The target was AlaX-M, an alanyl-tRNA editing protein from Saccharolobus solfataricus. Its binding site combined the N-terminus, a nearby polar strand and loop, and a largely hydrophobic patch of strands and proline-rich loops.

Target sequence: MTEELYLKDSYIKEFEGRVVRIEGNYVILDKTAFYPGGGGLDNDTGFLVNEKGERISVTEVKRGENGEILHKIDQNGSLNVNEKVIGTIDWDRRYRMMRLHTASHIVAALAYRKFGALITGGHISPEQAKDDFNVENKDTLIELINEANEIIKKDIELKIYFLPREEALMIPAIVKLAGRNPPQIPIWRIVEIPGIDIQADGGPHVKNTKEIGEIVLLKVENKGKGRKRVYYTVKP

Starting binder, a nanobody: EVQLVESGGGLVQPGRSLTLSCAASGFTVSMPLMGWYRQAPGKQRELVAAIYLEIIAYADSVKGRFTISRDNAKNSIYLQMNSLRPEDTALYYCAAIFGWSDDYYWGQGTQVTVSS

A model of the two together, with the target as the first chain:
């Protein structure tokens, strides 16, 4: 099992870990700050420094079995079991995804509040986010982005905390975004943007909405049958 | 190297008490979400109790009768089961839950049988 440091603090970008197991090009650590992907977000990249001071690239991170996090390395044979390593996240990549992830929560909350629209699919890369909506009118999405940017200017501090599942399910906002198949785990991690959004979520976020910067609409695609796909990024 | 070993099950009369223990190895019990689940014959496995940090969850059917606890020094979790009923008869499993996935690491289970 790997301790997932990003669950407690999204801003950990350097950490000490120990090699627990090696399987081909994958290294399993006792703890990691590398995000393995999920919730639509891409995984982290970065590097490990071994006890000799050699830098080994981490090119992929994914969730394995039995609570393990697999780190794909580019230098097979450069690490040993029980070796201590210093891990470093590609912070520019991670921080952009944190900004976009928090932005996507605001966009989703506004889509539902204003239009009763739910996001039916989404993806976040360091370059952009894309969200699918059941919305008939493109101009509606443009106005939604403009309103999201006004919310960002309100300098809202995020709250992250834990609730028993049954208590979380008593919150109407969580129930509607969880859909028909809410997570079955008995205690949920809650990410709240006070007055805007509250969701169960396991991914990294910025601490304050001002860190998002500005949401910039890139394009809108018609996907047919009243579905639109919105692409956006964050600036600077 | 990760293991969960349950113990303390047995045959007891209704109204009596049992304490279940789950010893963990290969990780620290304070690290993940830890839980007790049970499976009665012909039924699906269901939550009994769970603990993460200071947060505890109980199934409605056991509230006020069962207590989950964690002892970091012994790297163990416990389930104190009071006022046992025949409906509590089941195989009881310790679980470790990592991330926000429904993928669980399970122990082998310990049988609790409540009958006259």
């Amino acid at each position: 099992m790997t301790e997932e440091l990003y669950l407690k603090d999204s801003y950990i970008k350097e950490f000490e870990g120990r090699v627990v197991r090696i399987e081909g090009n994958y290294v399993i650590l006792d703890k990691t700050a590398f995000y393995p992907g999920g919730g639509g977000l891409d995984n982290d990249t970065g590097f490990l420094v071994n006890e000799k001071g050699e830098r080994i690239s981490v090119t992929e991170v994914k969730r394995g079995e039995n609570g393990e996090i697999l780190h794909k390395i580019d230098q097979n044979g450069s690490l040993n079991v029980n070796e201590k390593v210093i891990g470093t996240i590609d912070w520019d990549r991670r921080y952009r995804m944190m900004r976009l992830h928090t932005a996507s929560h605001i966009v989703a909350a506004l889509a539902y509040r204003k239009f009763g629209a739910l996001i039916t699919g989404g993806h976040i890369s360091p370059e952009q986010a894309k969200d699918d909506f059941n919305v008939e009118n493109k101009d509606t999405l443009i106005e939604l982005i403009n309103e999201a940017n006004e919310i960002i200017k309100k300098d809202i501090e995020l709250k992250i905390y834990f609730l028993p599942r049954e208590e979380a399910l008593m919150i109407p906002a969580i129930v509607k975004l969880a859909g028909r198949n809410p997570p079955q785990i008995p205690i949920w991690r809650i990410v709240e943007i006070p007055g805007i959004d509250i969701q169960a979520d396991g991914g990294p976020h910025v601490k304050n909405t001002k860190e998002i910067g500005e949401i910039v609409l890139l394009k809108v695609e018609n996907k047919g049958k009243g579905r639109k796909r919105v692409y956006y990024t964050v600036k600077p | 190297e990760v293991q969960l070993v349950e113990s303390g099950g047995g045959l007891v009369q209704p109204g009596r008490s049992l304490t279940l223990s789950c010893a963990a190895s290969g990780f620290t019990v304070s690290m993940p979400l830890m839980g007790w689940y049970r499976q009665a014959p012909g039924k699906q496995r269901e939550l009994v109790a769970a603990i993460y940090l200071e947060i505890i969850a109980y199934a409605d059917s056991v509230k006020g009768r069962f207590t989950i606890s964690r002892d970091n020094a012994k790297n163990s979790i416990y389930l104190q089961m009071n006022s046992l009923r025949p409906e509590d008869t089941a195989l009881y499993y310790c679980a470790a839950i990592f991330g926000w996935s429904d993928d669980y690491y399970w122990g082998q289970g310990t049988q609790v049988t409540v009958s006259s």

All structures and binding outcomes here were computed, and none came from an experiment. Numbering runs sequentially along each chain, without an antibody scheme. Each round changed the parent, meaning the best design so far.

At the start, the binder's CDR2 lay against target F162, P164, P186 and I187, while CDR1 and CDR3 each reached both that patch and the target's N-terminus.

Round 1 made T28A/F98H/W100V, and the binder was predicted to hold the target less avidly. Binder H98 added hydrogen bonds to target E4 and the G67 backbone, while position 28 had no lasting contact either way. Binder W100 had spread over target L7, F162, I185 and I187 through R189, but valine kept only L7. That lost packing may have outweighed the new bonds.

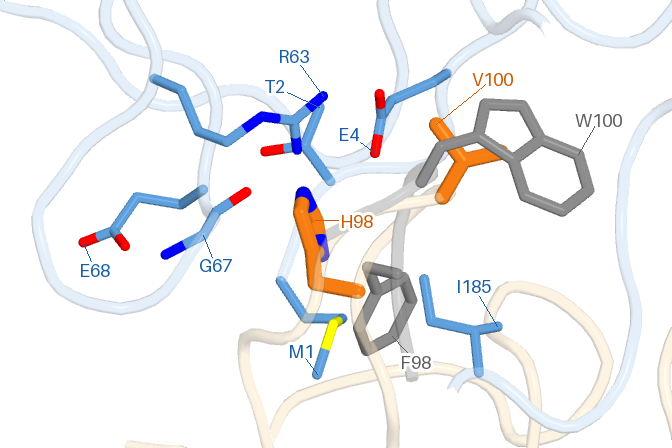
F98H/W100V near target M1, E4, G67 and I185, with old side chains gray, new ones orange and target residues blue. Throughout, dashed lines are the polar contacts of just the one model drawn; the description keeps to bonds found in a majority of the models.

Relative to the same parent, L33F/F98M/W100N in round 2 greatly weakened the predicted association. All three original side chains had touched the target, including binder L33 on target P186 and I187. The variant could not be placed reliably, so no new contacts could explain the loss.

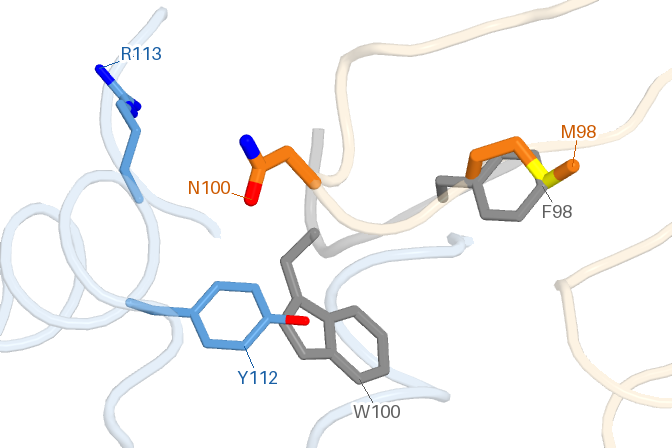
W100N/F98M near target Y112 and R113, with the old binder laid onto the new pose.

Round 3 tried F98N/G99I/D102E in CDR3, and modelled binding improved. Binder N98 traded packing against target M1 and G67 for a hydrogen bond to E4, whose carboxylate suits an amide donor. Binder I99 gave up glycine's backbone bond to E4 but reached target F162, and binder E102 settled against target P183 and I185. The changes shared the credit, and this design became the parent.

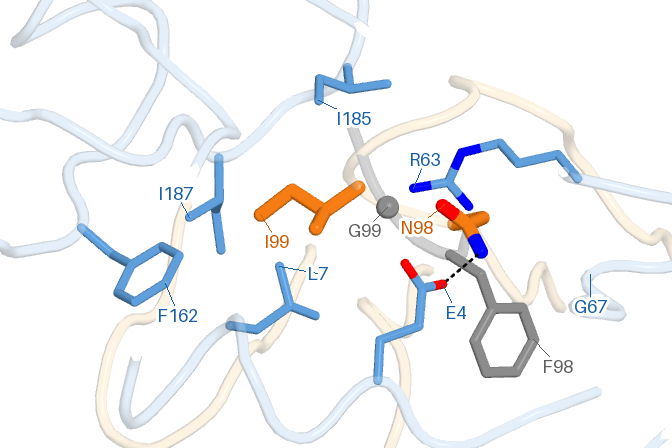
F98N/G99I with target E4, G67, F162 and I185.

With M31A/A57D/S101D introduced in round 4, predicted affinity fell sharply. The shorter binder A31 kept target E3 but lost M1 and T2. Binder D101 formed a salt bridge with target R63, whereas binder D57 brought a negative charge near target E166. Repulsion and lost packing plausibly cost more than the bridge repaid.

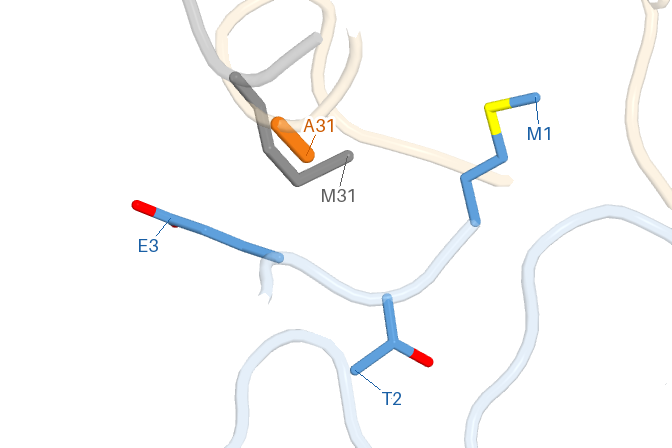
M31A beside target M1, T2 and E3.

The prediction for Y52V/I99L/E102T in round 5 was a large loss of affinity. Binder V52 still met target F162 and I187, and binder L99 kept F162 while adding I185. Binder T102 lost target P183 and only grazed I185. Smaller side chains at 52 and 102 may have covered the hydrophobic patch less fully.

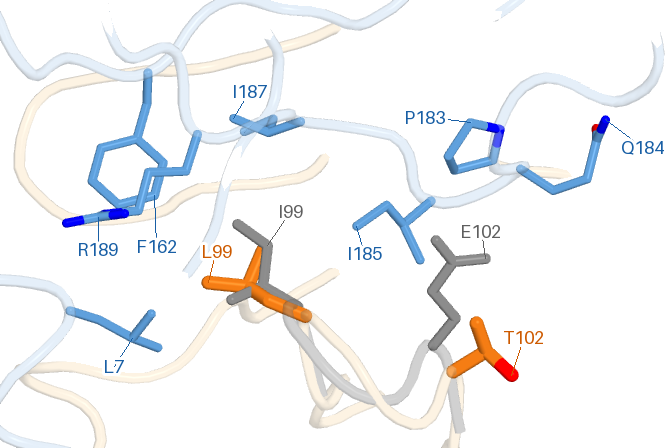
I99L/E102T with target F162, P183 and I185.

With F27I/A57W/W100S in round 6, the binder was expected to bind about as before. Binder I27 kept target M1, and binder W57 stayed on target P164 while adding a hydrogen bond to E166. Binder S100 exchanged packing on target L7, R63 and G202 for a hydrogen bond to E4. A large ring at 100 thus seemed dispensable in this combination, but the parent was retained.

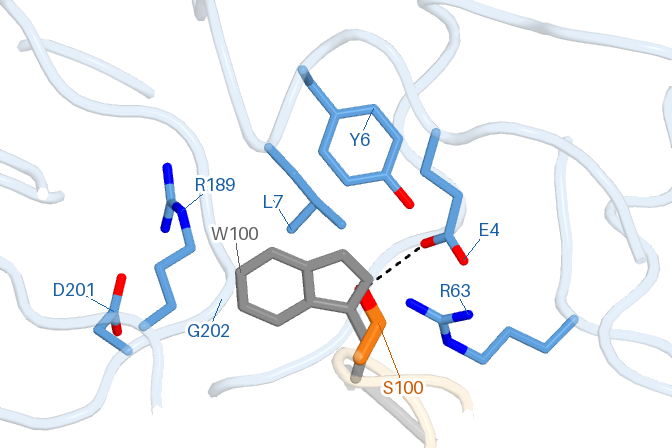
W100S among target E4, L7, R63 and G202.

In round 7, I51V/N98W/I99V left the computed association far weaker than the parent's. Binder W98 lost the bond to target E4, instead touching M1 and G67 and bonding to the T2 backbone. Binder V99 met target I185 in place of F162, and position 51 stayed marginal. Losing the E4 and F162 contacts was a likely cause.

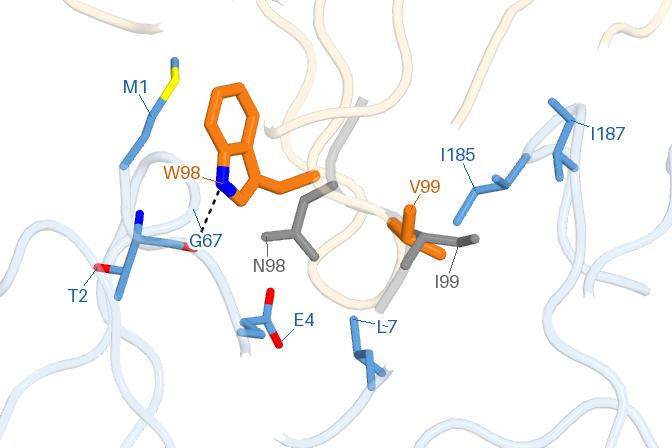
N98W/I99V with target M1, T2, E4, G67 and I185.

Round 8 brought W100V/Y104E, which improved predicted binding. Binder V100 touched target L7, R63 and G202, as tryptophan had in the parent, with much less bulk. Binder E104 let go of target I185, while binder L33 picked it up. W100V had also appeared in round 1, but now binder I99 covered target F162, perhaps making the ring redundant. Both changes were carried forward.

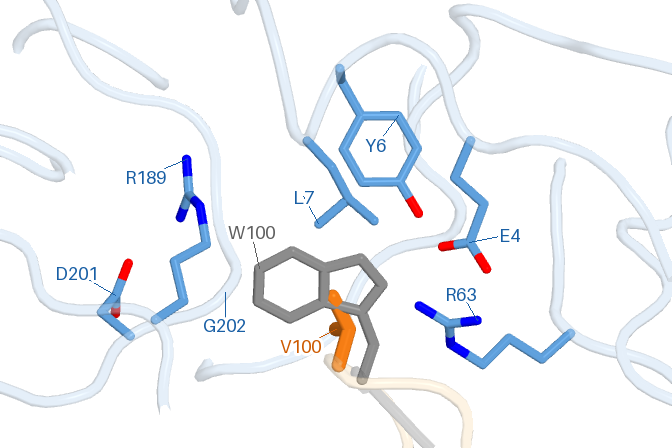
W100V among target L7, R63 and G202.

When round 9 introduced I99M/S101W/Y105N, modelled affinity fell. Binder M99 kept target F162 and I187 but lost L7 and I185, which isoleucine reached in this parent. Binder N105 only brushed target M1 and N66 and lacked tyrosine's bond to the G67 backbone. Binder W101 gained a bond to target E4 and packing on Y35, P36 and G38, apparently too little to compensate.

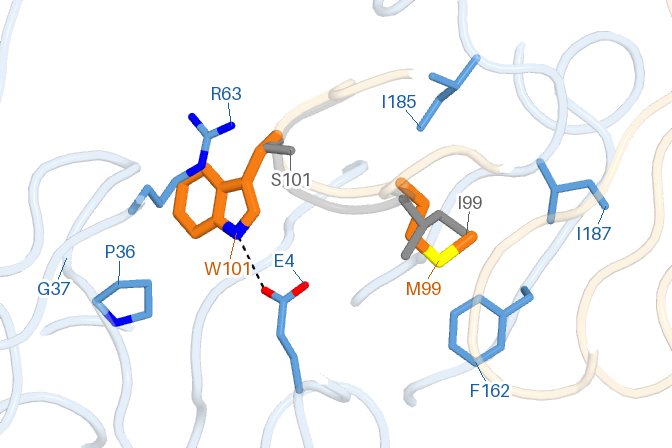
I99M/S101W with target E4, P36, R63, F162 and I187.

For Y52L/V100Y in round 10, the forecast was a steep drop in affinity. Binder L52 retained target F162 and I187. Binder Y100 left target L7 and R63 to bond with the backbones of R189, D201 and G202, and binder I99 also lost L7. Either that shift or the missing ring at 52 could have been responsible.

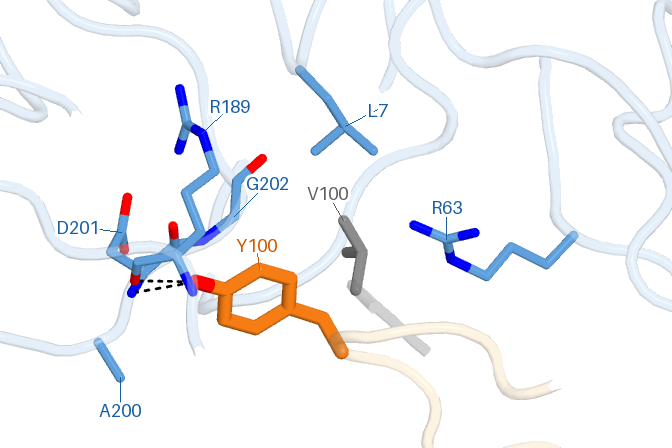
V100Y with target L7, R63, R189, D201 and G202.

With V100W/E102D in round 11, the binder was predicted to bind far less avidly. Binder W100 left target L7 and R63 for P182, A200 and D201, keeping G202, and the shorter D102 lost target I185. Binder I99 again lost target L7, suggesting that a large ring at 100 displaced CDR3 in this parent.

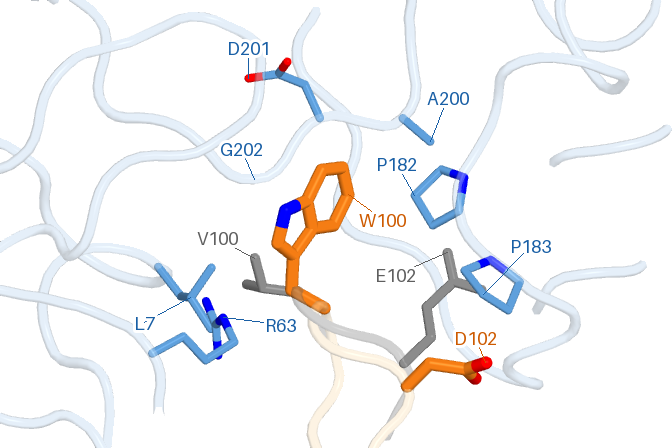
V100W/E102D with target L7, R63, P182, P183 and D201.

Compared with the parent, P32A/N98L/E102D in round 12 greatly weakened the modelled association. Binder L98 rested on target M1 and G67, but its hydrocarbon side chain could not hydrogen-bond to E4. Binder A32 and D102 made only glancing contact with target M1 and P183, respectively. As in round 7, losing the E4 bond may have mattered, although it was not isolated.

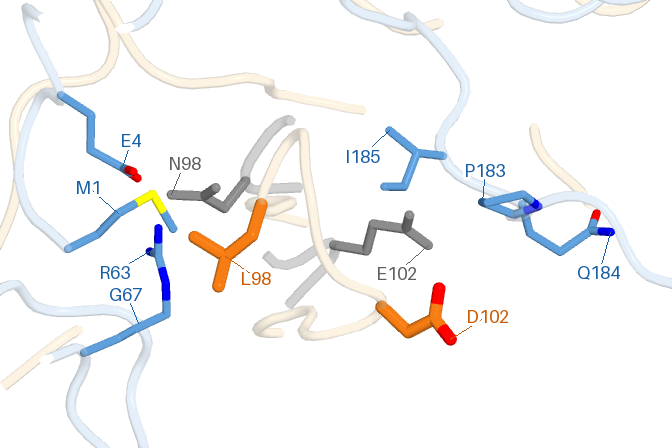
N98L/E102D with target M1, E4, G67 and P183.

Round 13 made L33Q/I55V/E102D, leaving predicted binding essentially untouched. Binder Q33 lost target I185 but bonded to the I187 backbone, and binder V55 added target L163 to its neighbours. Binder D102 again had little contact, so shortening this side chain was either inexpensive or offset by the other changes. The parent stayed.

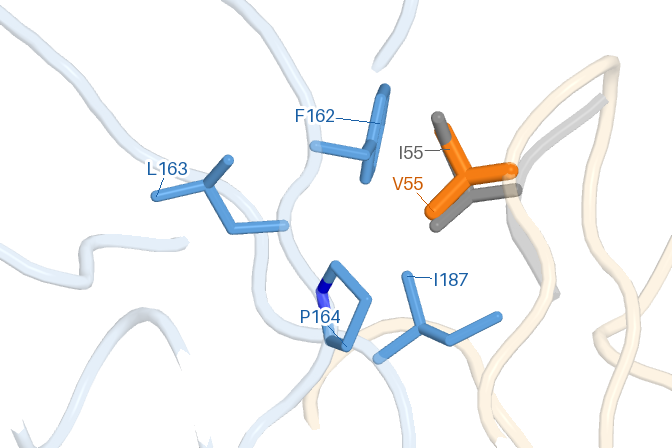
I55V against target F162, L163, P164 and I187.

With M31A/I55T/E104Y introduced in round 14, computed affinity rose. Binder T55 touched the same residues as valine had, but also hydrogen-bonded to the backbone of target F162. Threonine resembles valine in shape, and its hydroxyl plausibly suited this exposed strand. Binder Y104 regained target I185, A31 kept target E3, and N98 added a bond to target R63. All three changes passed into the new parent, with no single one shown to be responsible.

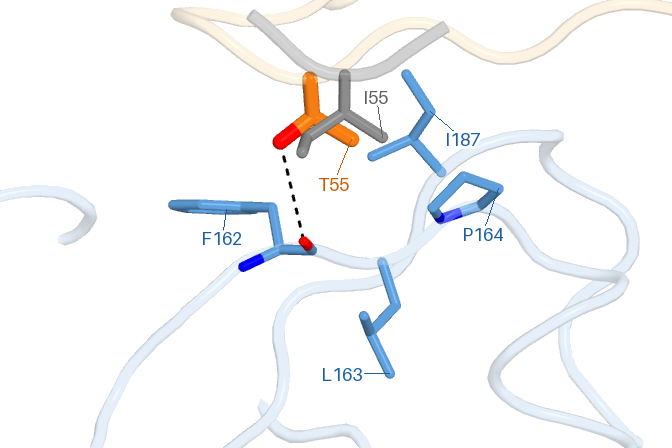
I55T against target F162, L163, P164 and I187.

The prediction for F27V/L33Y/V100Q in round 15 was no real difference in affinity. Binder V27 kept target M1, while binder Y33 and Q100 bonded to the backbones of target I187 and G202, respectively. Binder N98 lost its bond to target R63 and Y52 lost target I187, so gains and losses may have cancelled.

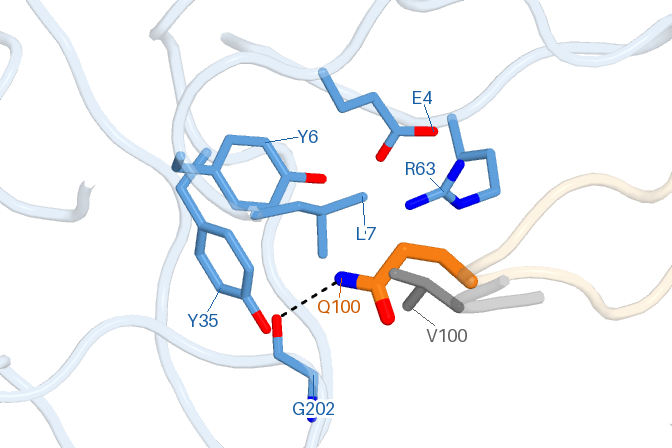
V100Q among target L7, R63 and G202.

The best design came from round 14 and was predicted to bind far better than the start, with a confidently modelled interface. Its net changes were M31A/I55T/F98N/G99I/W100V/D102E.

Final sequence: EVQLVESGGGLVQPGRSLTLSCAASGFTVSAPLMGWYRQAPGKQRELVAAIYLETIAYADSVKGRFTISRDNAKNSIYLQMNSLRPEDTALYYCAAINIVSEDYYWGQGTQVTVSS

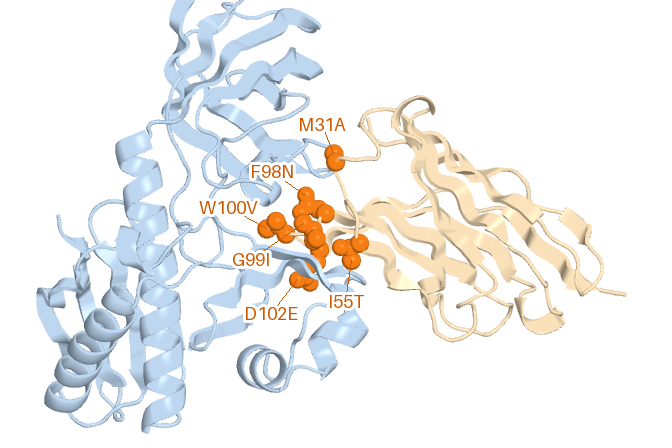
The whole final complex, with the target pale blue, the binder pale orange and side chains that differ from the start as orange spheres.

Overall, the predictions favored broad coverage of the target's hydrophobic patch: binder Y52 and I99 on target F162, binder L33 and I97 around target P186, and binder E102 and Y104 on target I185. They also favored well-placed polar groups, namely a small amide at binder 98 for target E4 and R63, threonine at 55 for the target F162 backbone, and tyrosine at 105 for the backbones of target N66 and G67. Once I99 was present, binder position 100 did well with valine or glutamine against target L7 and R63, and positions 27 and 33 tolerated several side chains.

The predictions disfavored hydrophobic replacements for binder N98, a return to large rings at 100, an acid at 57 near target E166, and substitutions of binder Y52, I99 or Y105. Because changes always came in groups, each preference remained an inference.